The target is a histidine kinase from Gammaproteobacteria.

Target sequence: MIIKPNPKQILLVDDDELFLKILTQYLDEAQYSYIACKDSQLAQNYLLQDPDKFFVVLSDRVMPKLHGLQLLTQMKRNALEIPLVLFSGEASKEERCEAIAQGVYDFFYKPISKELLFALLKKIKKQLL

Starting minibinder sequence: GERELRRQIAGVYRTIIEILELKKAGRLSREERRRYDALEPRLFAEAQRLYREVDAEKARAAA

This is the structural model for those sequences.
Amino acid sequence: MIIKPNPKQILLVDDDELFLKILTQYLDEAQYSYIACKDSQLAQNYLLQDPDKFFVVLSDRVMPKLHGLQLLTQMKRNALEIPLVLFSGEASKEERCEAIAQGVYDFFYKPISKELLFALLKKIKKQLL
Amino acid sequence: GERELRRQIAGVYRTIIEILELKKAGRLSREERRRYDALEPRLFAEAQRLYREVDAEKARAAA
Repeated sequence: MIIKPNPKQILLVDDDELFLKILTQYLDEAQYSYIACKDSQLAQNYLLQDPDKFFVVLSDRVMPKLHGLQLLTQMKRNALEIPLVLFSGEASKEERCEAIAQGVYDFFYKPISKELLFALLKKIKKQLL
Repeated sequence: GERELRRQIAGVYRTIIEILELKKAGRLSREERRRYDALEPRLFAEAQRLYREVDAEKARAAA
């Protein structure tokens, strides 16, 4: 029996539909597979039910229901080792330092350029091999 | 105020999305594409500037 693995996906979590549209356009161009969620609790459900589907989580920092760091905390409690990257339009230096100390993979201010997004994703995929 | 600044950020994002849609549709002349390629980083910088103004407004309101 030969089983072709499904390509691992990106989980995008952000309640800002306009920012999600920009990111999904970039990901479509580079032919990445992704699931985009506006609802942070739904995103948490995806991670808990099917964690092997994802190689990275790209999450907004501040969202209704669950903030990005709360999502990270839940991932740690469930021993999920998927990298989580935070995006924010605004954050103090202290808030950035705290996020890194809590174990986010990286932190970016919004908006992110296409070139920086692809460099990030290539770096994470390389580390998985 | 903060609401107006966030509306301006949304406007910048909509402009970026429109440019991306035009590039995807393949209906830009070579000159139009060059203009939009040059404009895109300026739109990104404007959004970042507006976010910093949101921070300043929040700090003023908290004082």

All structures and changes in binding described here are computed from predicted interfaces, not measured.

## Variant 1: L39E

The first edit, L39E, puts a negative charge on the binder's second helix, where the leucine makes no consistent contact with the target. The prediction is essentially unchanged, so the starting design remains the incumbent, the best design so far. The glutamate finds no partner either, which probably explains why such a different side chain matters so little.

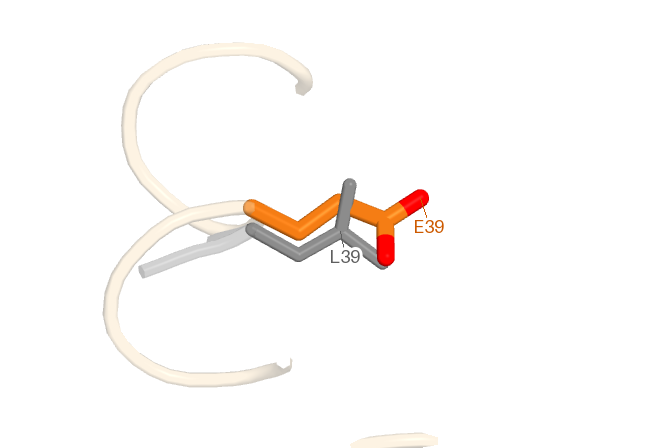
L39E, with the old side chain in gray and the new in orange; target residues, blue in close-ups, are too distant to appear here. Each close-up shows one of several predicted models, with close polar atoms joined by dashes; the discussion ignores those that don't recur across predictions.

## Variant 2: A10K

On the binder's first helix, A10 only grazes target L18, and A10K replaces it with a long, charged side chain. The variant comes out behind in the prediction and is dropped. The lysine does rest against L18, so more contact is not automatically better. A plausible cost is holding a flexible, charged group beside a hydrophobic surface.

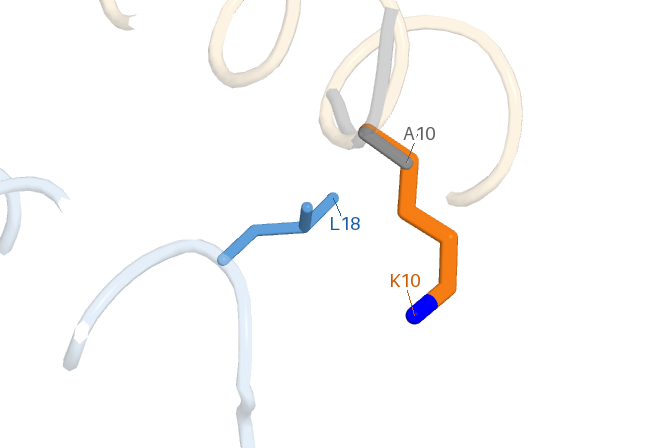
A10K beside target L18.

## Variant 3: F44I

Binder F44, on the second helix, lies against the target loop residues P111, I112 and S113. F44I trades its ring for a smaller, branched hydrocarbon. The edit is predicted to stabilize the complex, and this variant becomes the incumbent.

The isoleucine keeps P111 and S113 but gives up I112. Contacts also appear farther along the helix: binder Q48 hydrogen-bonds to the backbone of target P111, binder Y51 reaches the same proline, and binder V54 meets target E90. The smaller side chain may let the helix settle more closely onto the target.

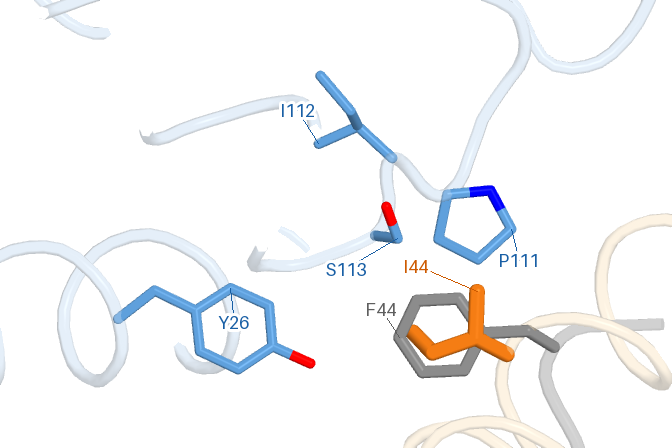
F44I with target Y26, P111, I112 and S113.

## Variant 4: D55A

Binder D55, on the second helix, sits against target E90, bringing negative charges close together. D55A cuts the side chain back to a methyl group. The predicted effect is positive, and the incumbent now carries both F44I and D55A. Alanine still touches E90, so the likely gain is relief from repulsion with the contact preserved.

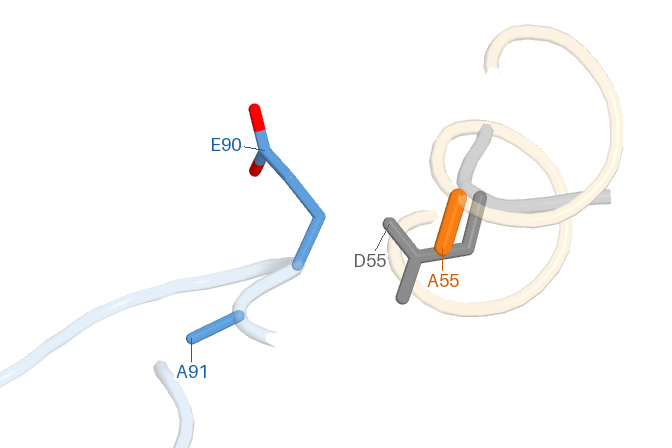
D55A with target E90 and A91.

## Variant 5: A61R

Near the end of the binder's second helix, A61 has no regular partner on the target. A61R introduces a long, positive side chain there. The variant comes out level in the prediction and is not kept. Arginine also stays clear of the target, suggesting that added charge does little without a partner in reach.

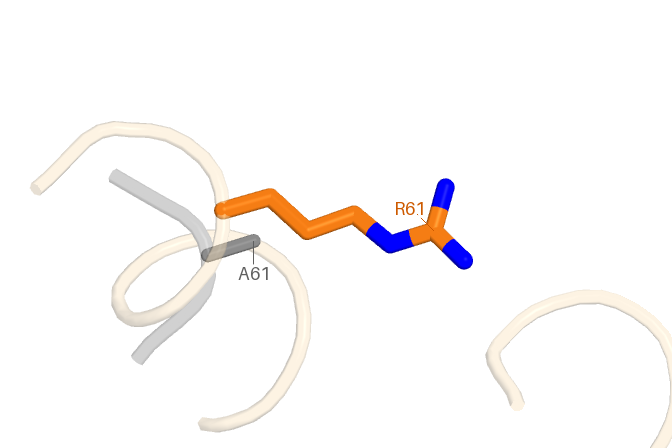
A61R, with no target residue near enough to be shown.

## Variant 6: K58R

K58R exchanges one basic residue for another on the binder's second helix, where the lysine forms a salt bridge with target E90. The predicted effect is neutral, and the incumbent keeps its lysine. Arginine makes the same bridge, so either positive group appears to serve.

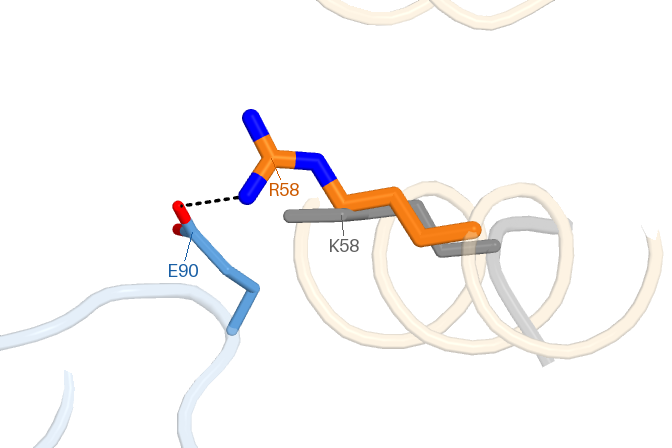
K58R beside target E90.

## Variant 7: E21D

Binder E21, on the first helix, brushes target K21 and Q25. E21D shortens it by one carbon while retaining the charge. Predicted stability hardly moves, and the edit is set aside. The aspartate does form a hydrogen bond to Q25. Such bonds often yield little when both partners could bond to water instead, which may be the case here.

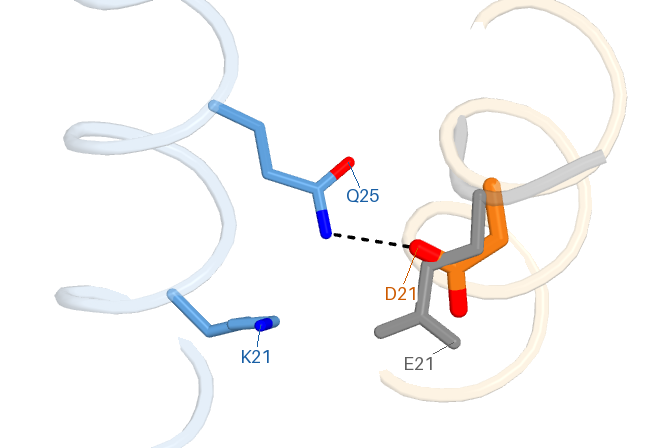
Binder edit E21D with target K21 and Q25.

## Variant 8: Q48E

In the incumbent, Q48 on the second helix rests on target P111 and hydrogen-bonds to its backbone. Q48E swaps the amide for a carboxylate of nearly the same shape. The edit is predicted to destabilize the complex strongly and is rejected.

The hydrogen bond disappears, and the glutamate only skims target K110 and P111. Proline's backbone has no NH, so it offers only its carbonyl oxygen, an acceptor. Glutamine can donate to that oxygen, whereas charged glutamate cannot. Losing the donor is the likely cause, and no salt bridge with K110 forms to compensate.

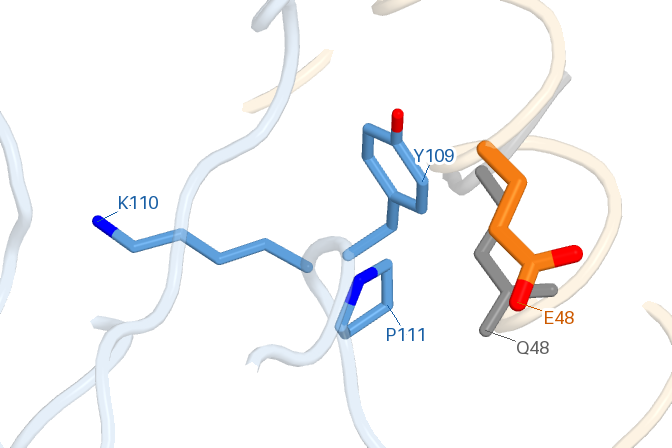
Q48E with target Y109, K110 and P111.

## Variant 9: Y51I

Binder Y51, on the second helix, spans target G89, K110 and P111. Y51I substitutes a shorter, branched side chain. In the prediction this variant falls behind the incumbent, so tyrosine stays. Isoleucine holds on to G89 alone. The ring's length and broad face probably allow it to bridge separate target loops in a way isoleucine cannot.

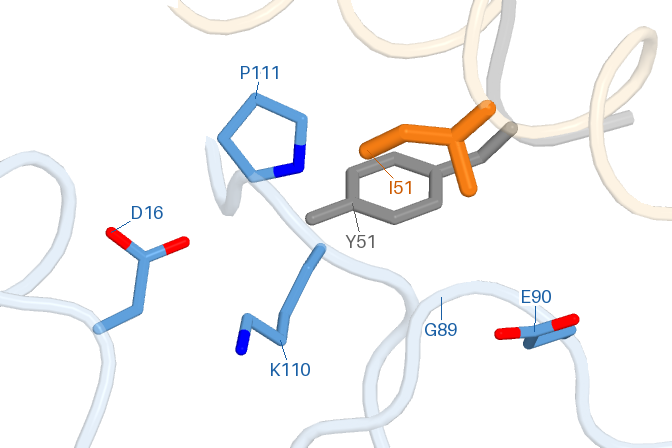
Y51I with target D16, G89, E90, K110 and P111.

## Variant 10: Y13L

On the binder's first helix, Y13 nestles among target L18, F19, I22 and P111. Y13L removes the ring and hydroxyl but leaves a hydrophobic side chain. The prediction puts the variant about even with the incumbent, which stands. Leucine loses F19 and retains the rest, suggesting that this patch needs nonpolar cover but not necessarily an aromatic ring.

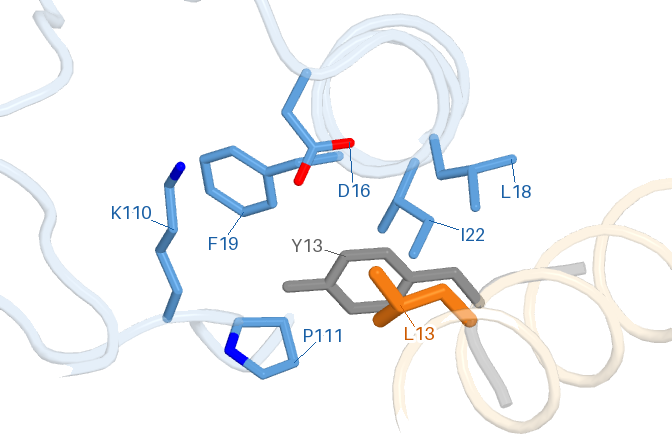
Y13L with target D16, L18, F19, I22, K110 and P111.

## Variant 11: A47G

The methyl group of binder A47, on the second helix, touches target P111, and A47G removes it. There is no appreciable predicted effect, and alanine is retained. Glycine makes only glancing contact with target K110 and P111, while binder I44 picks up target I112. That gain may offset the lost packing and glycine's usual cost to a helix.

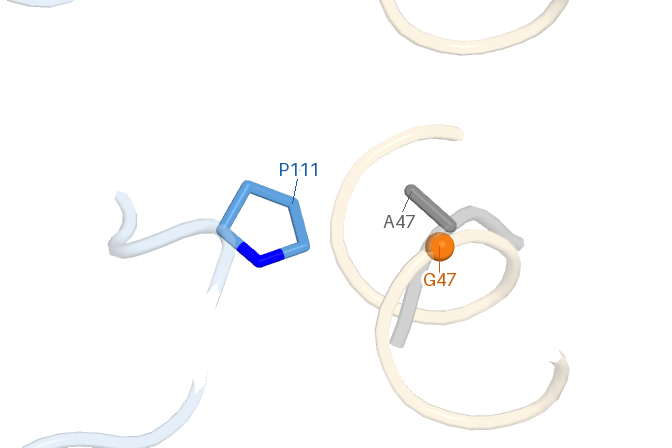
A47G beside target P111.

## Variant 12: A55K

A55K places a positive charge where the incumbent's alanine touches target E90. The variant comes out neither ahead nor behind in the prediction and is not adopted. Lysine lies against E90 without forming a salt bridge. This supports the idea that the earlier gain at this position comes from removing the acid, with little more to be had by reversing the charge.

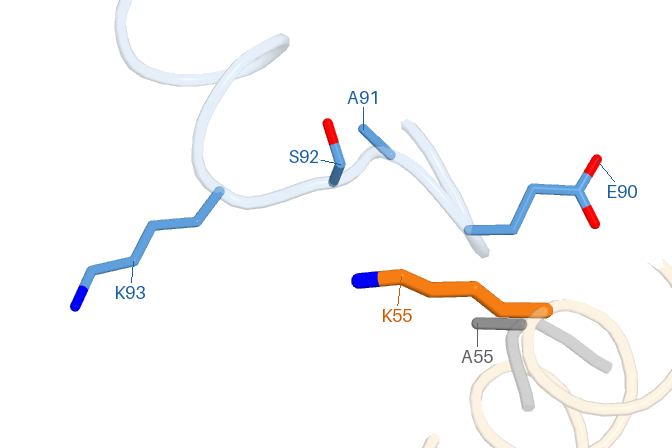
A55K with target E90, A91, S92 and K93.

## Variant 13: E40Q

Binder E40, on the second helix, leans on target Y26 and hydrogen-bonds to it. E40Q neutralizes the side chain. The complex is predicted to be about as stable as before, and the incumbent is unchanged. Glutamine preserves the hydrogen bond, though the packing against Y26 goes, as does the contact between binder A55 and target E90. The charge at position 40 seems dispensable.

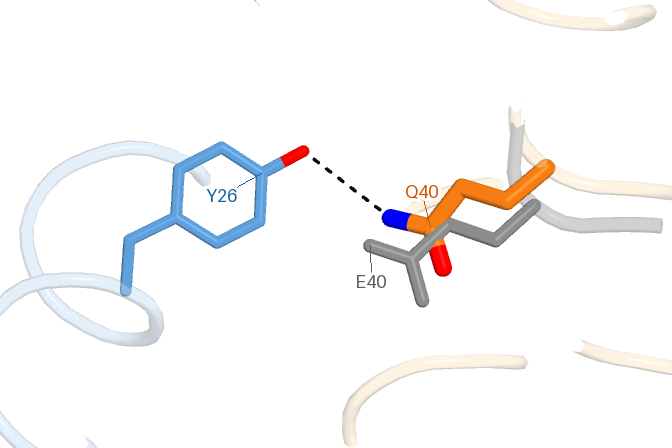
E40Q beside target Y26.

## Variant 14: Y13W

Y13W enlarges the binder ring that sits among target L18, F19, I22 and P111. The variant comes out far behind in the prediction and is discarded. Tryptophan touches the same residues, so the contacts alone do not explain the loss. Since the smaller leucine is tolerated, one possibility is that the site has a limit on size or shape that the indole ring exceeds.

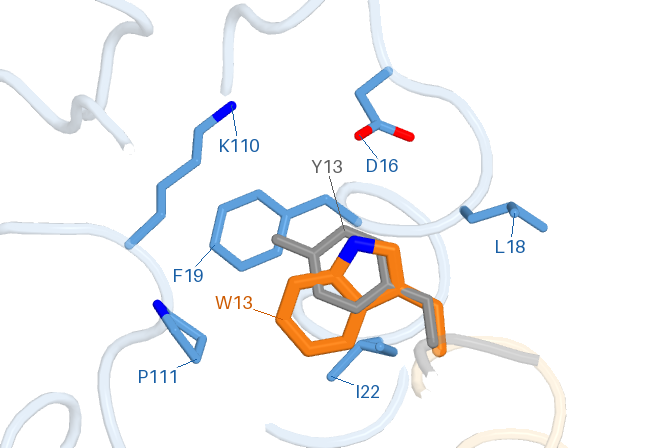
Y13W with target D16, L18, F19, I22, K110 and P111.

## Variant 15: E40A

E40A removes most of the binder side chain that touches and hydrogen-bonds to target Y26. The predicted effect is negligible, and the edit is not carried forward. Alanine has no lasting target contact; binder L20 also loses target I22, and binder A55 loses target E90. Together with E40Q, this suggests that neither the charge nor the hydrogen bond contributes much.

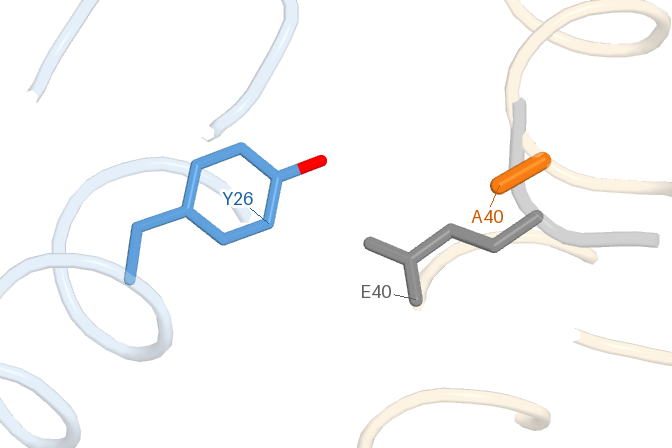
E40A beside target Y26.

## Variant 16: A55V

A55V adds hydrophobic bulk where the binder's alanine meets target E90. The variant roughly ties with the incumbent in the prediction, so alanine remains. Valine makes the same contact. With alanine, lysine and valine faring alike, the simplest reading is that this position mainly needs to avoid a negative charge.

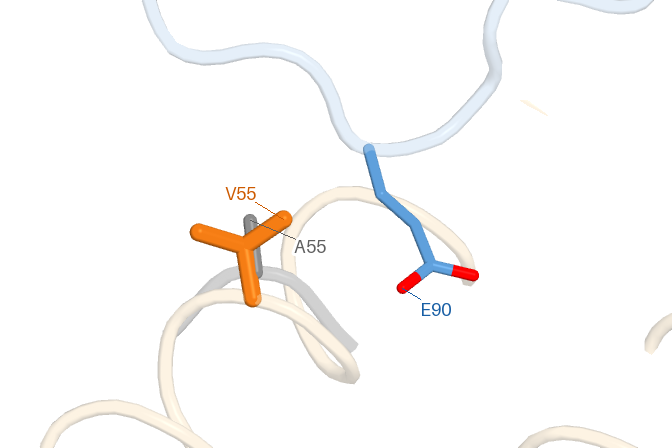
A55V beside target E90.

## The final design

The best design overall is variant 4, which carries F44I and D55A. It comes out far ahead of the starting design in the prediction, and its interface is modelled with confidence. In this final model, binder I44 rests on target P111 alone, and binder V54 no longer shows its contact with target E90.

Final sequence: GERELRRQIAGVYRTIIEILELKKAGRLSREERRRYDALEPRLIAEAQRLYREVAAEKARAAA

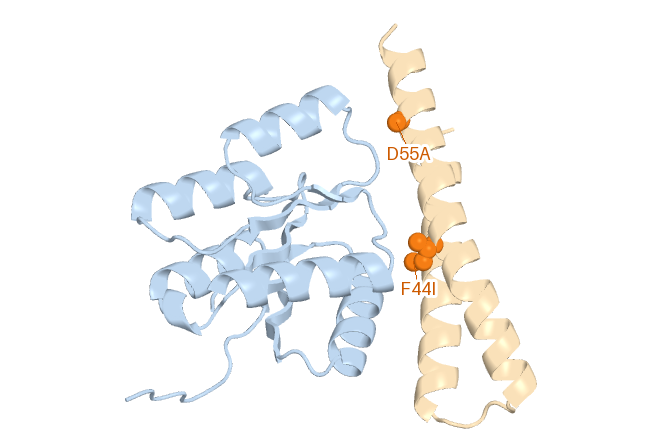
The final complex, with the target in pale blue, the binder in pale orange and the side chains changed by F44I and D55A as orange spheres.

## What this target wants from a binder

The predictions favor a close fit around target P111. Binder position 48 does best with a hydrogen-bond donor for the proline's backbone, as glutamine provides, and glutamate there is very costly. At binder position 51, tyrosine is preferred to isoleucine, probably because it reaches from target G89 to K110 and P111. At binder position 44, the compact isoleucine is preferred to phenylalanine, so the useful size differs even between nearby sites on one helix.

The binder's first helix covers the hydrophobic surface around target L18, F19 and I22, chiefly through its own Y13, I16, I17 and L20. Of these, only position 13 is varied, and the predictions accept tyrosine or leucine while strongly disfavoring tryptophan. Nearby, binder position 10 fares better as a small alanine than as lysine.

Around target E90, the predictions favor keeping acid away from binder position 55, where alanine, valine and lysine all serve. Binder R6 and K58 supply modelled salt bridges to E90, and arginine does as well at 58, although no variant tests removing either bridge. Binder positions 21, 39, 40, 47 and 61 tolerate the edits tried without benefiting. What the predictions advise against is an acid at 48 or 55, extra bulk at 10, 13 or 44, and a shortened side chain at 51.